A nanobody against Povalibacter aldoketomutase

The nanobody covered a patch of the aldoketomutase formed by two helices, the loop following the first, and some neighbouring strand and loop residues. The patch offered acidic side chains, a hydrophobic stretch and exposed backbone.

Target sequence: MHLQYVSFNVPDVERSCDFYIGLLGMSRQGSIDLGNGITETLLGCESAVSAPGAGIILMHDANRDKPYERGNAFSRIIFNVPDIAGMIERLQAAGVRVVKPPTQVESQNLVYALVKDPDGFLVELLESRRR

Starting nanobody (VHH): QVQLVESGGGLVQAGDSLRLSCAASGRTAFIYRMGWFRQAPGKERERVASINLFFGRIDYADSVKGRFTISRDNAKRTLYLQMNTLKPEDTAVYYCAAKVYGEPGYWGQGTQVTVSS

Structure prediction before any mutation:
Amino acid sequence: MHLQYVSFNVPDVERSCDFYIGLLGMSRQGSIDLGNGITETLLGCESAVSAPGAGIILMHDANRDKPYERGNAFSRIIFNVPDIAGMIERLQAAGVRVVKPPTQVESQNLVYALVKDPDGFLVELLESRRR
Amino acid sequence: QVQLVESGGGLVQAGDSLRLSCAASGRTAFIYRMGWFRQAPGKERERVASINLFFGRIDYADSVKGRFTISRDNAKRTLYLQMNTLKPEDTAVYYCAAKVYGEPGYWGQGTQVTVSS
């Protein structure tokens, strides 16, 4: 057993794709029409759906006109990245809100940063400093 | 804020090659993706090729794979489309496009490409 997808609702699929695909480098794996105006957009770090590693599903309800409530229970999505300093520099230049700049965690031999996605969800970027 | 100017269109015969250019000006440092689109009469605008400027990922429409090549210069202010082995079906107005995060896409005015049989 392995985790395949984490799913969340978005009001604007293309805005979310601009962030997760355009700025973070995820790939669009496909989309599914569930009927009644509801669609799923599948994103992964590889273009093939069978590729290893978890992905995200952007859920969209074309009939909804009320904003979503993010709540306070879900914390963040974490991406392991090869060059956190370079990525944060590009994200900041693109106007992404950086909540926490690249910060060393010596006890875990890693560097992390926190940014906001277009809907205010926290996204952690993590660079492991092993080897 | 971003201006895009296409050039290099024209009338050619089937089998010929043509190279389109797109000069970008204004707030070009904030562009993360550029591409070429085309629109034939009575058809919807379709993506031809795109490049992500952060990761270098290139995508082509199936109808042009192996014939068209997207590229850019080192200054990243000019986008090119090399179109080889042109077919009458490639006849369209070709548009340069650019994406800035959080903004609607930017478009050029288009350049006509006509391929006669």

Residues are numbered sequentially along each chain, without an antibody numbering scheme. Every structure and every change in binding described here came from a computational model assessing predicted interfaces, and none was measured. Each round made one or two swaps in the current lead, initially the starting nanobody, and was compared with it.

Round 1. Two CDR2 residues changed, Phe55 to Ile and Arg57 to His. Phe55 had rested against the target's Leu23, Leu24, Gly25 and Met87, while Arg57 had hydrogen-bonded to the backbone of target Gly25 and Met26. Computed binding went down, and the variant could not be placed reliably. Histidine may have been too short to reach that backbone, though the two swaps could not be separated.

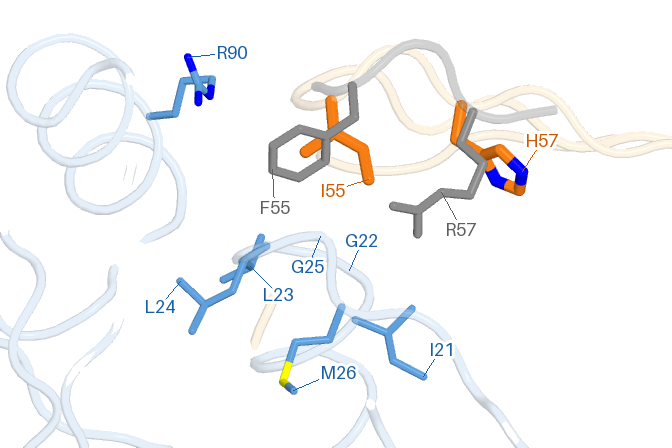
Binder Phe55 to Ile and Arg57 to His near target Leu23 to Met26, with old side chains gray, new ones orange and target residues blue. Only one of the repeated predictions is pictured each time, with dashes for its possible hydrogen bonds; the text counts only contacts that most of the models share.

Round 2. In CDR1, the swap was Arg33 to Phe, at a position that had only grazed the target's Asp18. The design ranked about level and was not kept. The phenylalanine made no lasting contact with the target, suggesting that this arginine had contributed little despite lying near an acid.

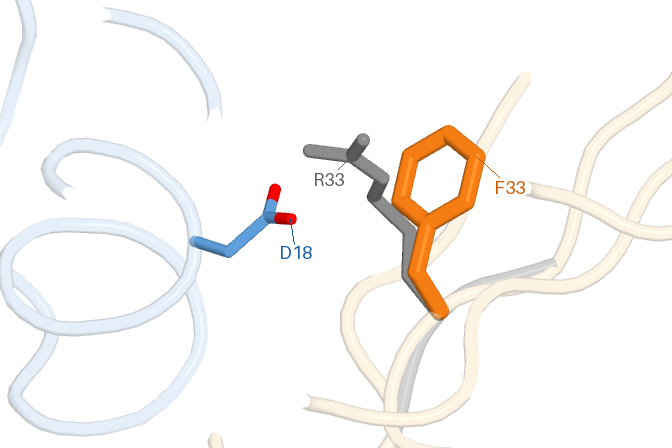
Binder Arg33 to Phe beside target Asp18.

Round 3. Arg57 to Ser came with Lys99 to Arg in CDR3. Arg57 had bonded to the target's loop backbone, and Lys99 had formed a salt bridge with target Asp18. The pair was far inferior by the score, with no dependable binding geometry. Arginine preserved the charge at 99, so the likelier cause was serine's inability to span the gap to the loop.

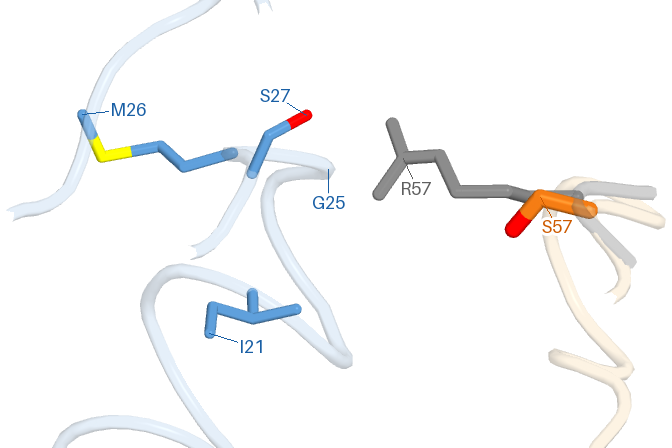
Binder Arg57 to Ser near target Gly25, Met26 and Ser27.

Round 4. Phe55 to Asn was combined with Lys99 to Arg, altering the ring beside target Leu23 and Leu24 and the partner of target Asp18. Computed binding fell steeply, and the predicted arrangement was uncertain. Asparagine's amide might have been awkward beside the leucines, but neither swap was tested alone.

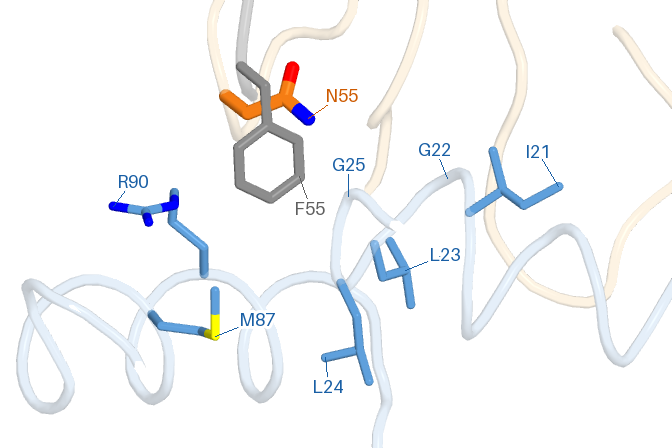
Binder Phe55 to Asn near target Leu23, Leu24, Gly25 and Met87.

Round 5. The single swap was Tyr32 to Leu in CDR1. The tyrosine had hydrogen-bonded to the target's Asp18 and lain across Asp18, Gly22 and Leu23. The variant ranked lower and lacked a trustworthy placement. Glycine leaves a shallow spot on a helix, and a branched leucine probably covered it less well than a flat ring.

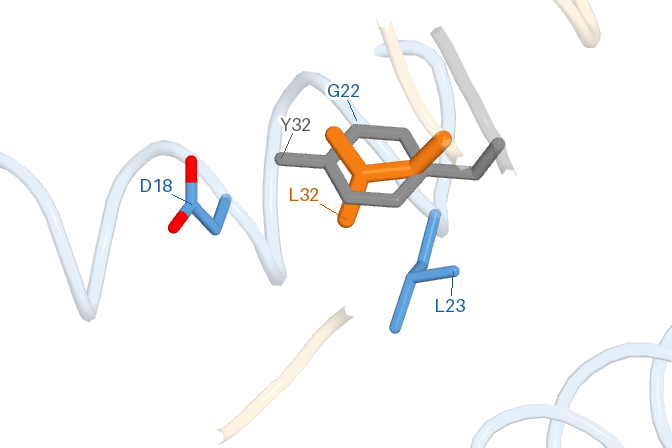
Binder Tyr32 to Leu over target Asp18, Gly22 and Leu23.

Round 6. Arg33 to Lys was paired with Asn52 to Pro in CDR2. Arg33 had been at the fringe of target Asp18, and Asn52 had hydrogen-bonded to the backbone of target Gly22. The design ranked far lower, its position on the target unresolved. Since position 33 had tolerated phenylalanine, suspicion fell on the proline, which cannot donate a hydrogen bond and may have distorted the loop.

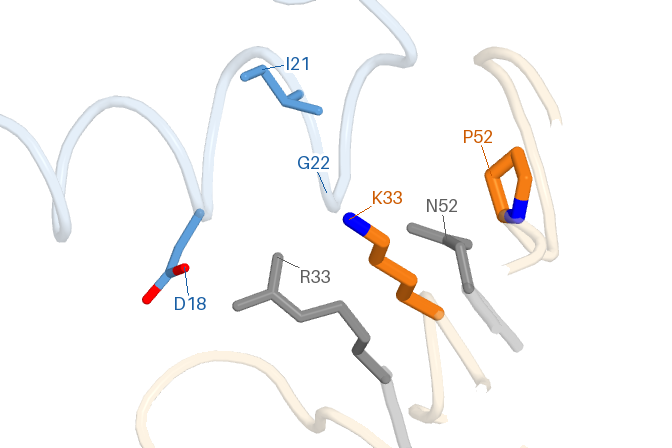
Binder Arg33 to Lys and Asn52 to Pro near target Asp18, Ile21 and Gly22.

Round 7. Tyr32 to Gln and Arg57 to Tyr replaced the ring over target Gly22 and the side chain bonded to target Gly25 and Met26. Computed binding dropped sharply, and no convincing complex emerged. Either swap could have hurt, since glutamine lacks a broad aromatic face and tyrosine lacks arginine's flexible reach.

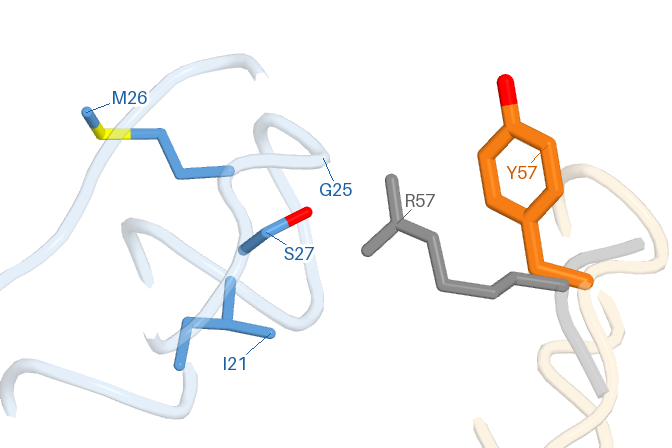
Binder Arg57 to Tyr, overlaid on the earlier design's pose, near target Gly25, Met26 and Ser27.

Round 8. Asn52 to Met changed only the residue that had bonded to the target's Gly22 backbone. It was inferior by the score, and its docking was doubtful. Methionine is longer and has no side-chain donor, so this position seemed to need a compact polar group, consistent with round 6.

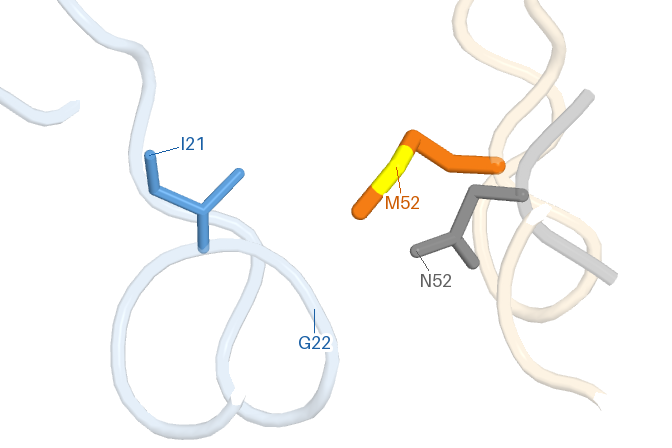
Binder Asn52 to Met beside target Ile21 and Gly22.

Round 9. Lys99 to Asn altered the residue paired with the target's Asp18. Computed binding went down by a large margin, leaving no reliable picture of the interface. Asparagine is shorter and neutral, so loss of the salt bridge was the natural explanation.

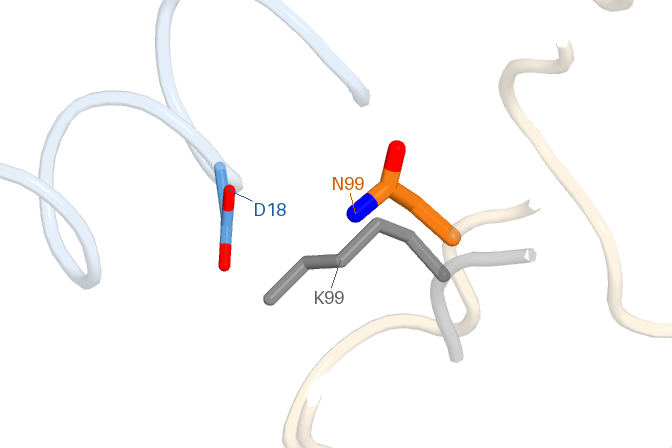
Binder Lys99 to Asn beside target Asp18.

Round 10. Phe55 to Leu accompanied Tyr101 to Leu in CDR3. Phe55 had covered target Leu23 and Leu24, while Tyr101 had nestled between the helices against target Asp18, Phe19, Leu23, Ala94 and Val96. The variant ranked far lower and had no well-defined pose. Leucine may have underfilled the tyrosine's site, although that swap was never isolated.

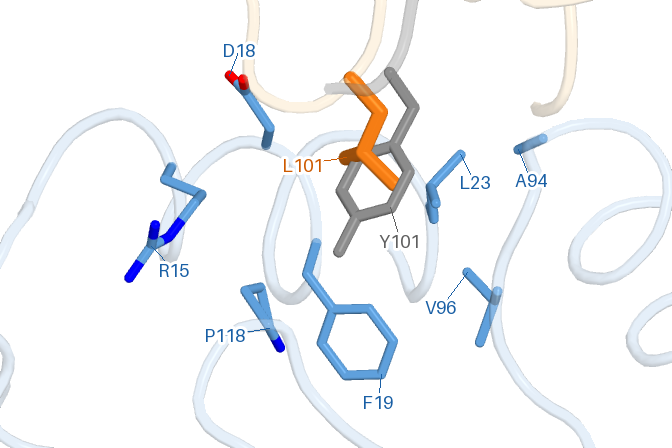
Binder Tyr101 to Leu among target Asp18, Phe19, Leu23, Ala94 and Val96.

Round 11. Phe55 to Leu was next tried with Arg57 to Tyr, changing the CDR2 residues along target Leu23 to Met26. Computed binding went down, again without a secure placement. Every replacement of Arg57 had accompanied a decline, which hinted that its backbone bonds mattered, but each had come with a second swap.

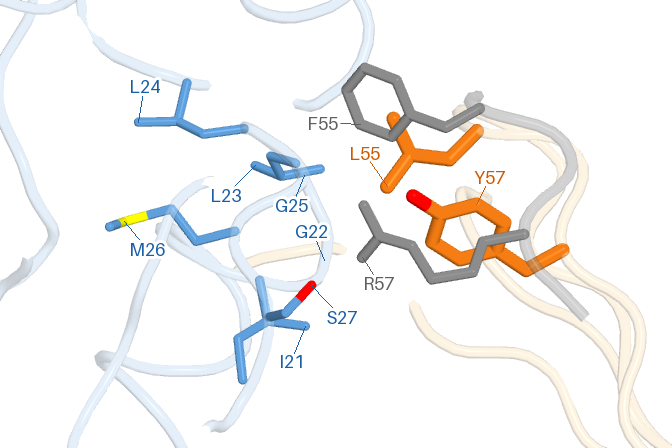
Binder Phe55 to Leu and Arg57 to Tyr along target Ile21 to Ser27.

Round 12. Phe30 to Ala trimmed a CDR1 ring that had leaned on the target's Ala93. Computed binding went up, and this became the current lead. The alanine only brushed target Ala93 and Ala94, so the contacts did not explain the gain. Perhaps the bulky ring had hindered the rest of the nanobody from settling.

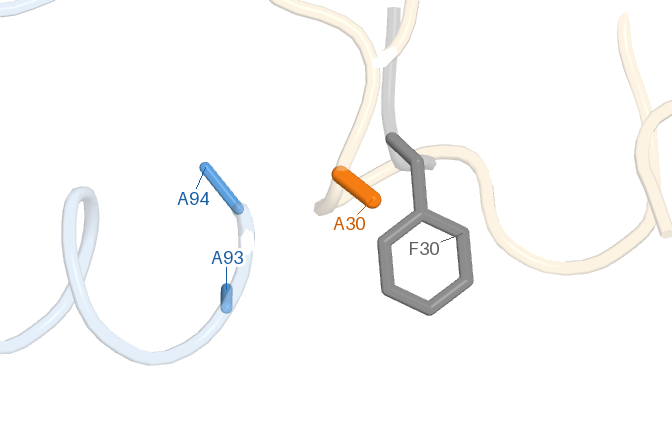
Binder Phe30 to Ala beside target Ala93 and Ala94.

Round 13. Phe54 to Ser in CDR2 was combined with Lys99 to Leu. Phe54 had sat against the target's Leu23 and Arg90, and Lys99 had paired with target Asp18. The design was far inferior by the score and could not be positioned with confidence. Losing the charge might have sufficed, as in round 9, so the cost of removing Phe54 stayed unknown.

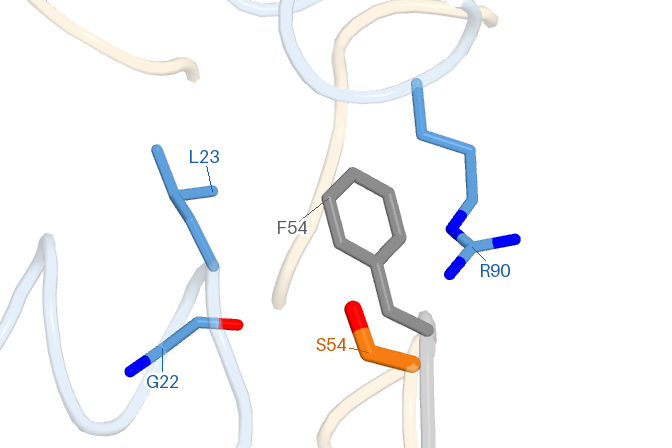
Binder Phe54 to Ser, overlaid on the earlier design's pose, near target Gly22, Leu23 and Arg90.

Round 14. Phe55 to Ser, on its own, removed the ring that had met the target's Leu23, Leu24 and Gly25. Computed binding was essentially unchanged, and the current lead stayed. Serine just skimmed target Gly25, while binder Phe54 picked up a contact with target Ala94, possibly compensating. The ring at 55 thus seemed dispensable, casting more suspicion on the accompanying swaps in rounds 1, 10 and 11 and leaving round 4 unexplained.

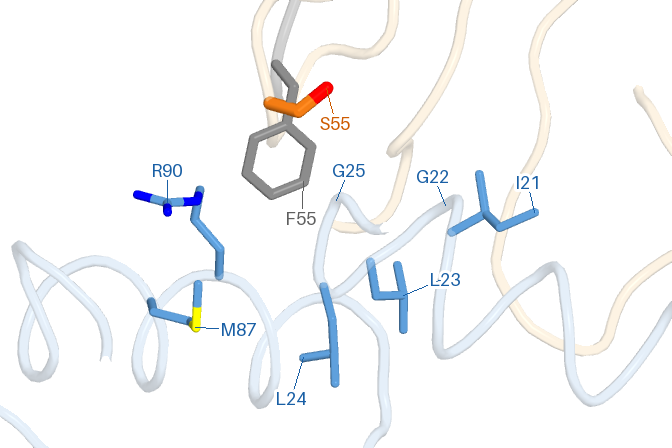
Binder Phe55 to Ser near target Leu23, Leu24, Gly25 and Met87.

Round 15. Tyr32 to Phe and Lys99 to Arg changed two partners of the target's Asp18, one hydrogen-bonded to it and the other salt-bridged. The design ranked higher and became the current lead, carrying Ala30 along. Phe32 lost the hydrogen bond but still covered target Asp18, Gly22 and Leu23, while Arg99 kept the salt bridge and also lay against Asp18. With round 5, this suggested that the ring at 32 mattered more than its hydroxyl. Neither swap could take sole credit, and Arg99 had appeared in two poor designs, so its value may have depended on its neighbours.

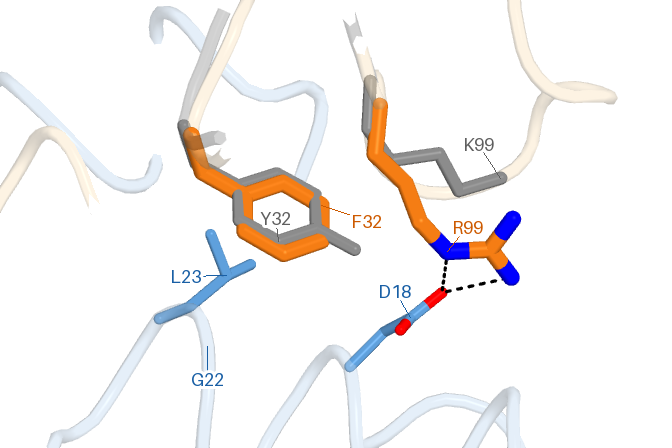
Binder Tyr32 to Phe and Lys99 to Arg near target Asp18, Gly22 and Leu23.

Round 16. Ile58 to Thr in CDR2 came with Gly105 to Asp in CDR3, and neither old residue had touched the target consistently. The pair was superior by the score and was kept. The new residues also stayed clear of the target, so direct contacts offered no explanation. An effect on loop shape was possible.

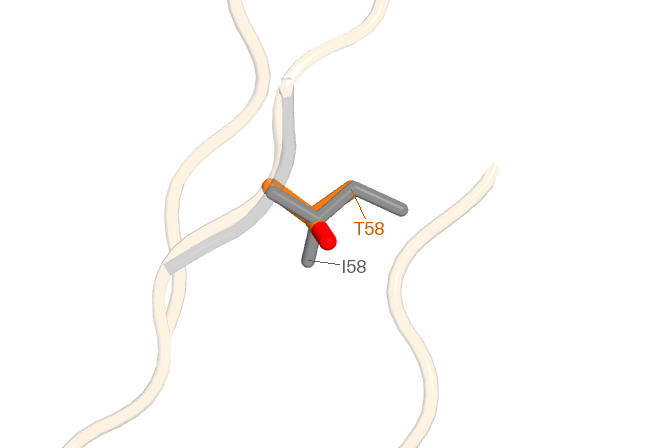
Binder Ile58 to Thr, with no target residue close enough to be drawn.

The round 16 design was the best overall, ranking far higher than the start, with a confidently predicted interface. It carried Phe30 to Ala, Tyr32 to Phe, Ile58 to Thr, Lys99 to Arg and Gly105 to Asp.

Final nanobody: QVQLVESGGGLVQAGDSLRLSCAASGRTAAIFRMGWFRQAPGKERERVASINLFFGRTDYADSVKGRFTISRDNAKRTLYLQMNTLKPEDTAVYYCAARVYGEPDYWGQGTQVTVSS

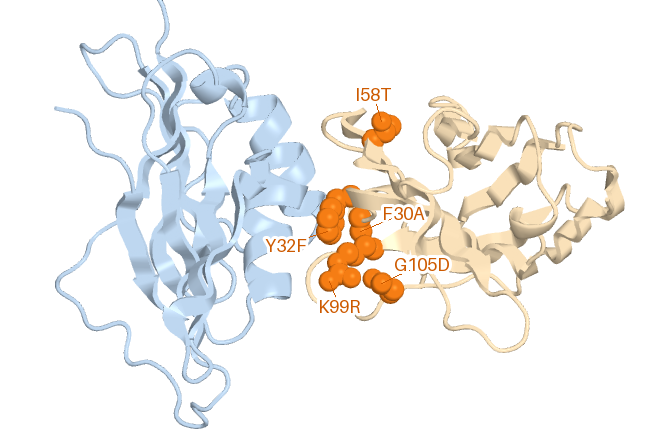
The whole final complex, with the target pale blue, the binder pale orange and the side chains that differ from the start as orange spheres.

For this target, the predictions favored a long, positive side chain at binder position 99, where the final arginine formed salt bridges with target Glu14 and Asp18. They favored a flat aromatic ring at 32 over target Gly22 and Leu23, and a compact hydrogen-bond donor at 52 for the target's Gly22 backbone. On weaker evidence from paired swaps, they supported keeping Arg57 for the target's Met26 backbone, Tyr101 against target Phe19, Leu23 and Val96, and Phe54 against target Leu23 and Arg90. Alanine was preferred to phenylalanine at binder position 30, while 33 and 55 allowed some latitude. The changes to avoid, by these predictions, were a neutral residue at 99, a non-aromatic one at 32, and any side chain at 52 that cannot donate a hydrogen bond.